Interface edits to an antibody Fv against a glyoxalase-like domain protein

The starting design is an antibody Fv modelled on a glyoxalase-like domain protein from Actinomycetes. Its heavy chain lies across target strands and an adjoining loop, which the light chain also contacts.

Target: MTTTAAITLGAFNMEAEHPTVLAAFWAEFLGSTPNGAGGNVYLEPGPGGFGMFITPASGPRPDRQGAHLDLTVAWGTRTAEVARAVALGATHRWDVLDEVPWVQWSTLADPEGNLFCIAEHPPKA

Starting design: VH: QVQLVQSGAEVKKPGASVKVSCKASGYNFLEHAINWMRQAPGQGLEWMGWIFVFNRWIKYADKFQGRVTFTLDTSISTAYMELSRLRSDDTAVYYCARLTVKPNLGTYWGQGTLVTVSS VL: DVVMTQSPLSLPVTLGQPASISCRSSQSLLNSNGKIFLHWYLQKPGQSPQLLIYKVSNRASGVPDRFSGSGSGTDFTLKISRVEAEDVGVYYCMQMQHRPSTFGQGTKLEIK

A model of the two together, with the target as the first chain:
């Protein structure tokens, strides 16, 4: 009943070369509702509980990506969610399996090459 | 072919620090963790921790927390382990390893780096 | 920390005879999905450790079928059906189920 969280993630901000196109991928993948005008898109929070701001790029893409989304899915559903992301325009890059017992994940690129992870956690014994 | 090549042996005094390098080749450095182990003379292996290269997720064994630091230079596919405030019981061979267990691949260990701590 | 206890610590064996090494963990290594992150390494004299058996019973690539692993829960066994001269070295079990990952003390296999 009583919450201990005072801060929640409201939105993740991304720059994009083509904000409307990139936002269409993320909106469909996350189940979010896109809103926007003037080249900016806001994705209202979907079932995951956070939104996204996707805005025109302000310069060239950095050589190294300094932040990425770690998206958690239910145990056993990672492969299906990876396939769904790819069907929507992502590119699968690699899997990290059997390195440690408490997490495994896939790393993908969105349609503009931004890396993100889809992770699943085994239930505790 | 996967290789992990470590820096050479070092002799240090108590209280100093040592930084061991581990250069990876033959695979995509971002796809795996690097684990660090050590082996004191005549003794068994001890796990020091891991770093997942892409995510920069680090875990140190509690024994080393506060004295060990793992870093990376991904531009040259190299991992580093720095151990500070060295004591004589830190004398050991230090190993880096990729411990991924996949059906068609074994694990890969560096050749080891002897660090001797003596007064 | 999970303590991994190997037995015996010294194992002199006659060429061609079987050998068996026990590894016991202080906590269960069972996972809810049935995976057990218990591995066996061989460190031959003067070399880095090499993976022999992973996840209890799977032989690593290039490992002869005279090596087998078994066990569950807290009790694990490595068996060599016929010991050859190239099998000399120190055998370690390692658990990666619980943090920190831990090794057994090692079992030194020698030819009599």
């Amino acid at each position: 009943m009583t919450t201990t969280a005072a801060i929640t993630l409201g939105a993740f901000n991304m720059e994009a070369e083509h904000p409307t196109v990139l936002a269409a991928f993320w909106a469909e993948f996350l189940g979010s509702t896109p809103n926007g005008a003037g080249g900016n898109v806001y994705l209202e929070p979907g079932p995951g509980g956070f939104g996204m701001f996707i805005t025109p790029a302000s310069g060239p893409r950095p050589d190294r990506q300094g932040a990425h989304l770690d998206l958690t899915v239910a145990w056993g559903t990672r492969t299906a969610e990876v396939a769904r992301a790819v069907a929507l325009g992502a590119t699968h890059r690699w899997d990290v399996l059997d390195e440690v017992p408490w997490v495994q994940w896939s790393t993908l690129a969105d349609p503009e090459g931004n890396l993100f992870c889809i992770a699943e956690h085994p239930p505790k014994a | 072919q996967v290789q992990l090549v470590q820096s050479g042996a070092e002799v240090k005094k108590p209280g100093a620090s040592v930084k061991v390098s581990c250069k990876a080749s033959g695979y995509n450095f971002l796809e795996h963790a690097i684990n660090w182990m050590r082996q004191a003379p005549g003794q068994g292996l001890e796990w020091m921790g891991w770093i997942f290269v892409f995510n920069r997720w680090i875990k140190y064994a509690d024994k080393f927390q506060g004295r060990v630091t793992f870093t990376l230079d991904t531009s040259i596919s190299t991992a580093y382990m720095e151990l500070s405030r060295l004591r004589s019981d830190d004398t050991a061979v230090y190993y880096c390893a990729r411990l991924t267990v996949k059906p068609n691949l074994g694990t890969y260990w560096g050749q080891g780096t002897l660090v001797t701590v003596s007064s | 920390d999970v303590v991994m206890t190997q037995s015996p610590l010294s194992l002199p064996v006659t060429l061609g005879q079987p050998a068996s090494i026990s590894c016991r963990s202080s906590q269960s290594l069972l996972n809810s999905n049935g995976k057990i992150f218990l591995h066996w390494y061989l460190q031959k004299p003067g070399q880095s450790p090499q993976l022999l058996i992973y996840k209890v019973s799977n032989r690593a690539s290039g490992v002869p079928d005279r090596f087998s692993g078994s066990g569950s829960g807290t009790d694990f066994t490595l068996k060599i059906s016929r010991v050859e001269a190239e099998d000399v070295g120190v055998y370690y079990c390692m658990q990666m189920q619980h943090r920190p990952s831990t090794f057994g003390q090692g079992t030194k296999l020698e030819i009599k």

Numbering is sequential along each chain. Binder residues are marked heavy or light, and all others belong to the target. Heavy F52, F54 and W57 cover a largely hydrophobic surface that includes W94, V96 and W105. In the target loop, D98 forms salt bridges with light K35 and K55, and E99 hydrogen-bonds to heavy T100.

All structures and binding effects described here are computed, not measured. Each mutant is made from and compared with the working design, the best so far.

Mutant 1. Heavy E31D + light Q97D is predicted to diminish affinity. Heavy E31 rests against W94 and light Q97 against P101. The shorter aspartates may not reach these rings, but the mutant cannot be placed reliably, and neither edit can be singled out.

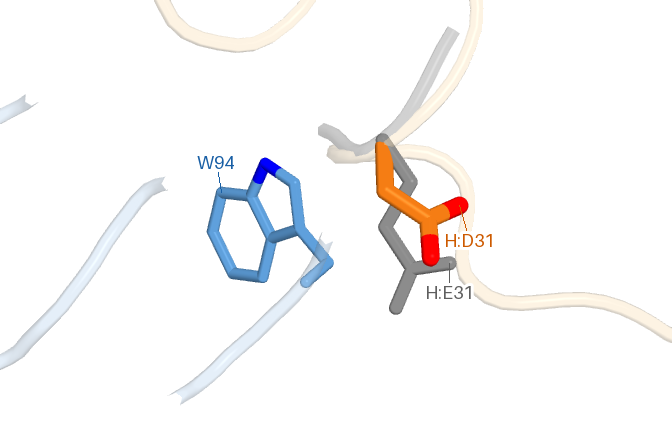
Heavy E31D beside target W94, with the old side chain gray, the new one orange and the target blue. Only one of the repeated predictions is pictured each time, with dashes for its possible hydrogen bonds; the text counts only contacts that most of the models share.

Mutant 2. The computed effect of heavy F54L + light F37I on affinity is detrimental. Heavy F54 sits among H68, W94, T107, L115 and C117, while light F37 covers D98, V100 and P101. Both replacements stay hydrophobic but give up a flat ring, so shape may matter, although their contacts are unresolved.

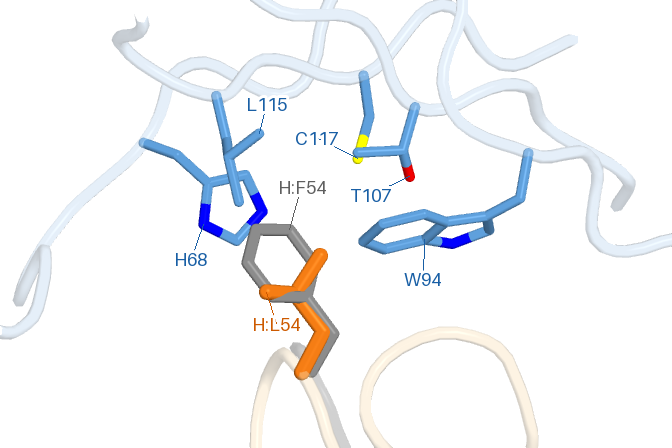
Heavy F54L among target H68, W94, T107, L115 and C117.

Mutant 3. For predicted binding, heavy T100Y + light K35S is harmful. The original residues bond to E99 and D98, respectively, and the mutant has no dependable pose. Serine cannot keep the salt bridge, and tyrosine may be too bulky to stand in for threonine.

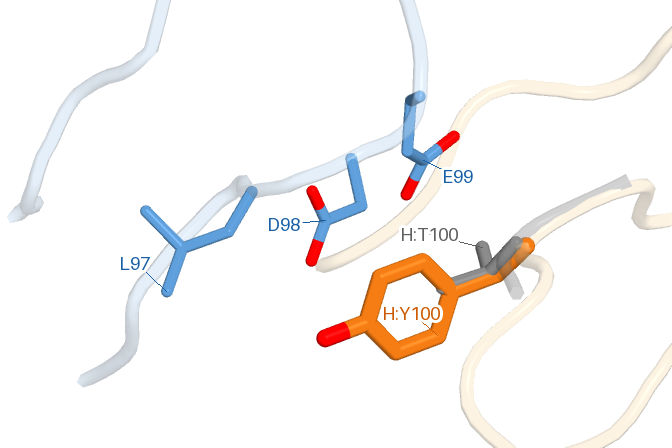
Heavy T100Y near target L97, D98 and E99.

Mutant 4. Heavy A33N + light N33E seems to lower modelled affinity. Heavy A33 grazes E99, and light N33 lies against W75. Both side chains grow and could crowd the interface, but without a trustworthy structure the cause remains open.

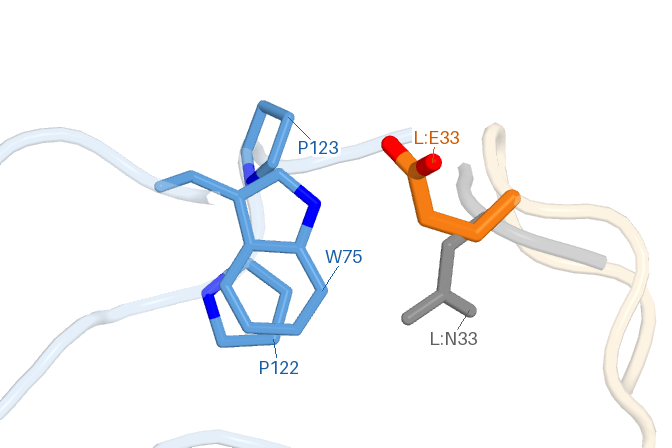
Light N33E laid onto the earlier design's pose, with target W75, P122 and P123.

Mutant 5. The expected effect of heavy F54Y + light F37R on affinity is unfavorable. Heavy F54 gains a hydroxyl in its mostly nonpolar site by W94 and L115, while the light-chain ring over D98, V100 and P101 becomes a flexible cation. Burying a hydroxyl can be costly, but no clear binding mode emerges to show which edit is responsible.

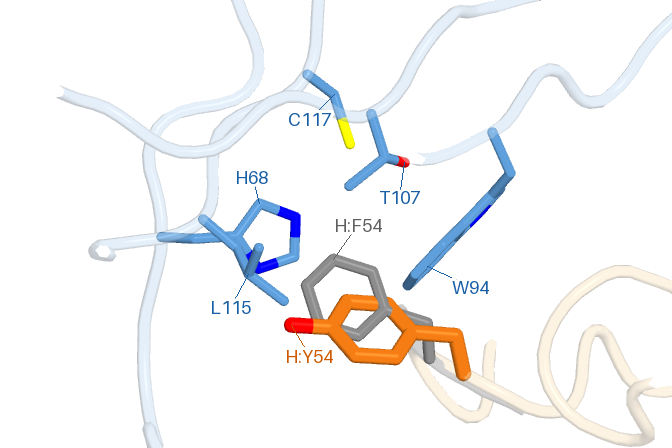
Heavy F54Y with target H68, W94, T107, L115 and C117.

Mutant 6. For predicted binding, light N31I is essentially inconsequential. Asparagine skims P101 and P122, whereas isoleucine settles against P101. The added nonpolar contact apparently brings little, and the edit is not kept.

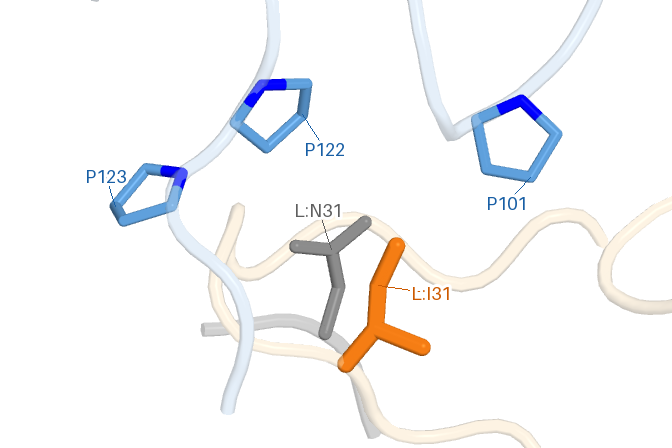
Light N31I beside target P101, P122 and P123.

Mutant 7. Heavy N55W is predicted to weaken binding. The asparagine makes only glancing contact with H68 and W105. The tryptophan mutant finds no convincing placement, perhaps because there is too little room for an indole next to heavy F54.

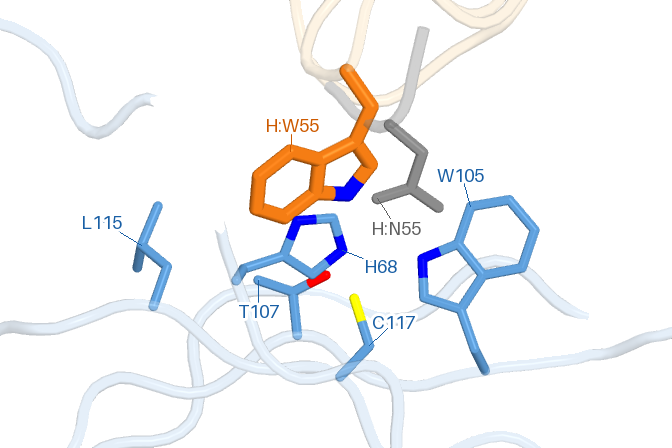
Heavy N55W near target H68, W105, T107, L115 and C117.

Mutant 8. The modelled effect of heavy E31I + heavy A33R on affinity is detrimental. Heavy E31 leans on W94, and heavy A33 just reaches E99. Isoleucine might suit the ring and arginine the acid, yet no reliable complex supports either pairing. Arginine may overfill the space left by alanine.

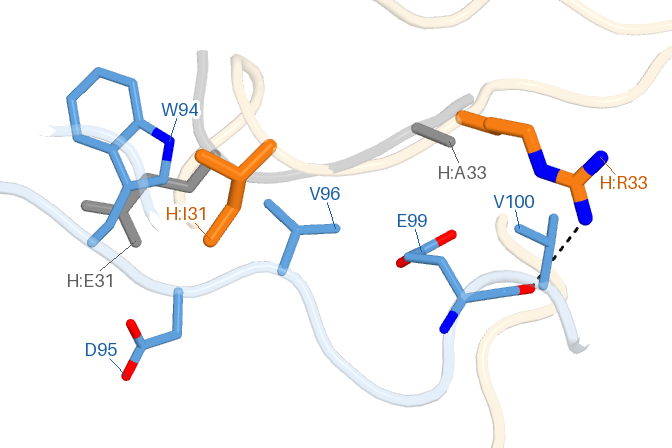
Heavy E31I + heavy A33R with target W94, D95, V96, E99 and V100.

Mutant 9. For predicted binding, heavy K102R is beneficial. Lysine scarcely meets D95, whereas arginine hydrogen-bonds to its backbone and lies against L97. Light N33 also gains a hydrogen bond to the P101 backbone. The broad guanidinium group plausibly reaches the target's main chain more readily in this setting. This mutant becomes the working design.

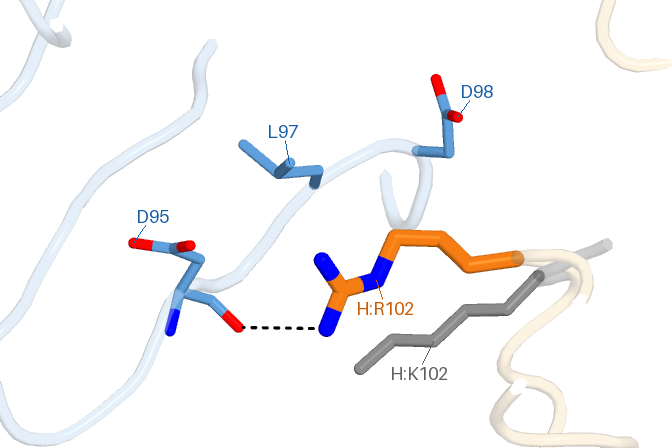
Heavy K102R beside target D95, L97 and D98.

Mutant 10. Light K35L is expected to diminish affinity. Leucine cannot form lysine's salt bridge with D98, and the mutant's position on the target is uncertain. As the edit is made alone, it suggests that this site needs its positive charge.

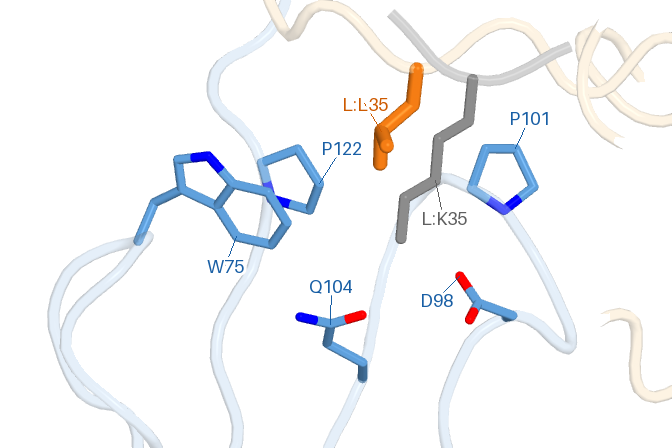
Light K35L with target W75, D98, P101, Q104 and P122.

Mutant 11. The computed effect of heavy R56Q + heavy T100W on affinity is strongly detrimental. Glutamine removes a positive charge near R64, which should ease repulsion, while tryptophan replaces a threonine that touches and hydrogen-bonds to E99. The new contacts cannot be assigned. Together with mutant 3, this hints that heavy position 100 tolerates large rings poorly, though neither mutant isolates it.

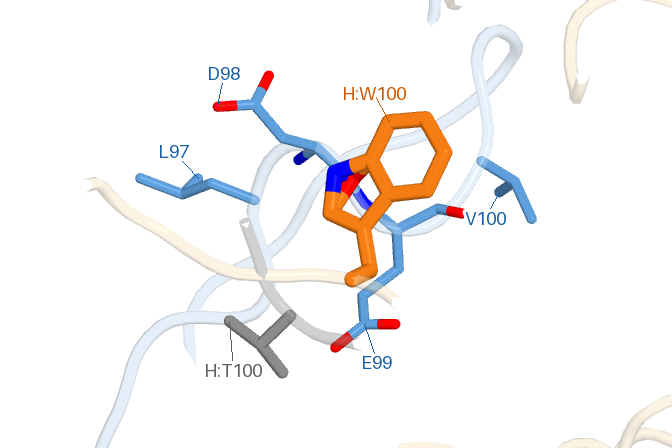
Heavy T100W near target L97, D98, E99 and V100.

Mutant 12. For predicted binding, light F37R + light R99Y is highly beneficial. Where phenylalanine covered D98, V100 and P101, light R37 concentrates on D98, forming a salt bridge and a backbone hydrogen bond. Light Y99 keeps the W102 contact and adds P101, a natural partner for an aromatic ring. The hydrogen bond to the P101 backbone passes from light N33 to light N31, and heavy R102 leaves L97. Both edits are carried forward, their separate shares unknown. Light F37R also appeared in mutant 5, which casts suspicion on heavy F54Y there.

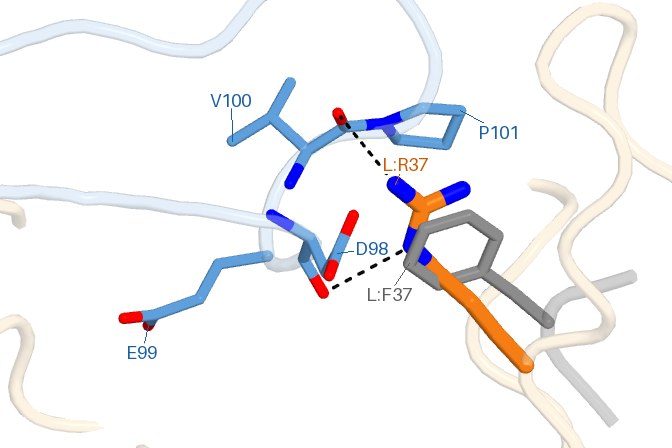
Light F37R against target D98, E99, V100 and P101.

Mutant 13. Light K35E + light R37W seems to reduce computed affinity. Both positions lose their salt bridges to D98. Glutamate holds no stable contact, while tryptophan spreads along D98 through P101. Heavy H32 and the heavy A33 backbone gain hydrogen bonds to E99, but heavy W57 loses W105, and light N31 and Y99 lose interactions with P101. The new contacts apparently cannot replace charge pairing.

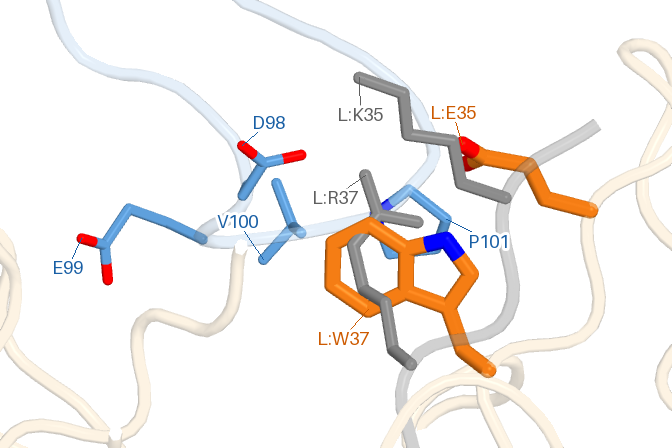
Light K35E + light R37W with target D98, E99, V100 and P101.

Mutant 14. The expected effect of light S32N + light N33K on affinity is adverse. Light N32 preserves the hydrogen bond to the P123 backbone. Light K33 stays on W75 but leaves P122, and light N31 no longer bonds to the P101 backbone. The larger side chains may disturb a close fit against these prolines.

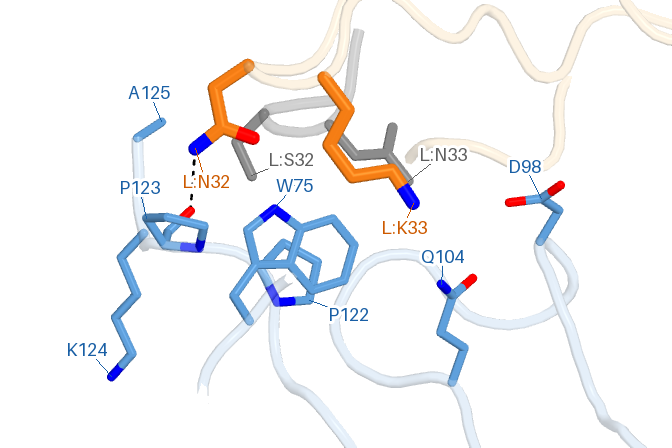
Light S32N + light N33K near target residues including W75, D98, P122 and P123.

Mutant 15. For predicted binding, heavy N28D + heavy R102K makes little difference. Heavy D28 turns a faint contact with R93 into a salt bridge. Heavy R102 only brushes D95 in the working design, and the restored lysine hydrogen-bonds to that backbone. These apparent gains do not explain the level result, and the edits may offset each other. Neither is kept.

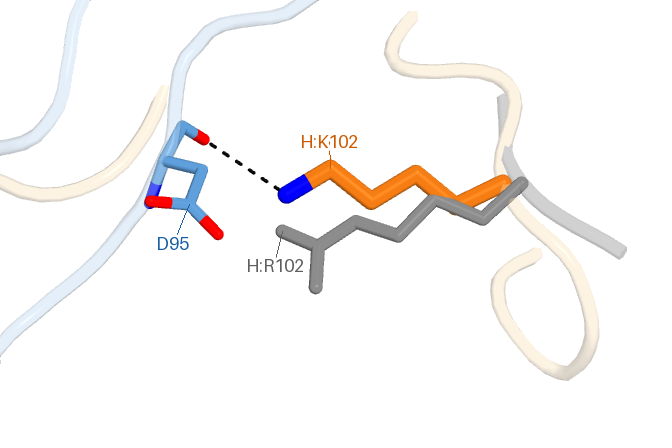
Heavy R102K beside target D95.

Mutant 16. Heavy F52Y + light N33D is predicted to enhance affinity. Tyrosine retains the ring contacts with V96, V100 and W105 and now hydrogen-bonds to E99. Light D33, like the asparagine, rests on W75 and P122, though it brings negative charge close to D98. Light N31 gains packing with P101, and heavy W50 loses V100. The new hydrogen bond is a plausible source of the gain, but the edits are not tested apart. Both enter the working design.

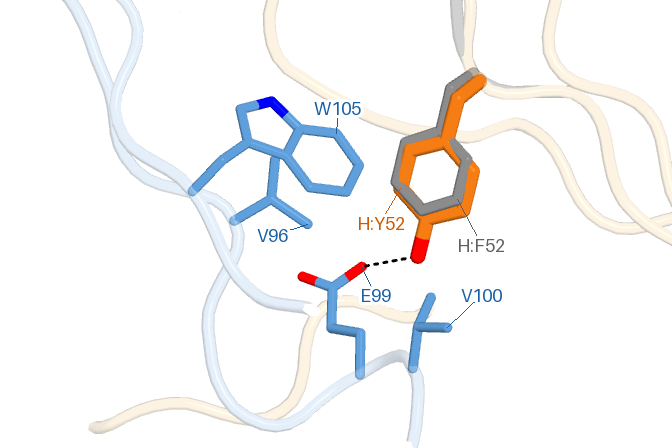
Heavy F52Y among target V96, E99, V100 and W105.

Mutant 17. The modelled effect of heavy F54M + heavy N55Y on affinity is severely detrimental. Methionine replaces the ring seated on H68, W94 and L115, while tyrosine adds bulk where asparagine hardly meets H68 and W105. No credible pose results. Either edit could contribute, in line with mutants 2 and 7.

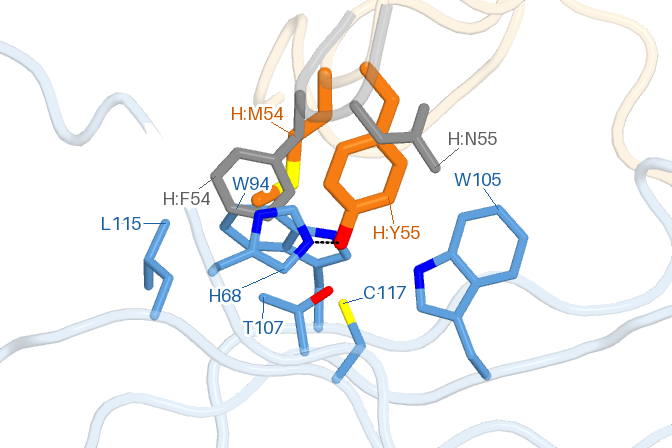
Heavy F54M + heavy N55Y with target H68, W94, W105, T107, L115 and C117.

The best design overall is mutant 16, which carries heavy F52Y + heavy K102R + light N33D + light F37R + light R99Y. It is predicted to bind far better than the starting design, and its interface is modelled with confidence.

Final design: VH: QVQLVQSGAEVKKPGASVKVSCKASGYNFLEHAINWMRQAPGQGLEWMGWIYVFNRWIKYADKFQGRVTFTLDTSISTAYMELSRLRSDDTAVYYCARLTVRPNLGTYWGQGTLVTVSS VL: DVVMTQSPLSLPVTLGQPASISCRSSQSLLNSDGKIRLHWYLQKPGQSPQLLIYKVSNRASGVPDRFSGSGSGTDFTLKISRVEAEDVGVYYCMQMQHYPSTFGQGTKLEIK

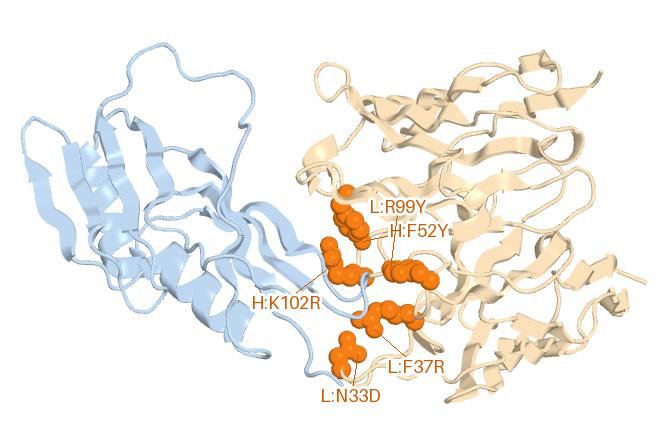
The final complex, with the target pale blue, the binder pale orange and side chains that differ from the start as orange spheres.

The predictions favor a binder that combines aromatic packing with polar partners for the target's acidic loop. On the hydrophobic surface, they favor phenylalanine at heavy 54 against H68, W94 and L115, tryptophan at heavy 57 against V103 and W105, and tyrosine at heavy 52, which also bonds to E99. D98 is best served by positive side chains at light 35, 37 and 55. E99 pairs with a small polar threonine at heavy 100 and with arginine at heavy 102, although lysine there does about as well alongside heavy N28D. Tyrosine at light 99 suits P101 and W102, and compact residues at light 32 and 33 fit by W75, P122 and P123.

The predictions disfavor removing the positive charge at light 35 or putting a large ring at heavy 55. On the weaker evidence of paired edits, they also argue against replacing heavy F54 or enlarging heavy A33 or heavy T100.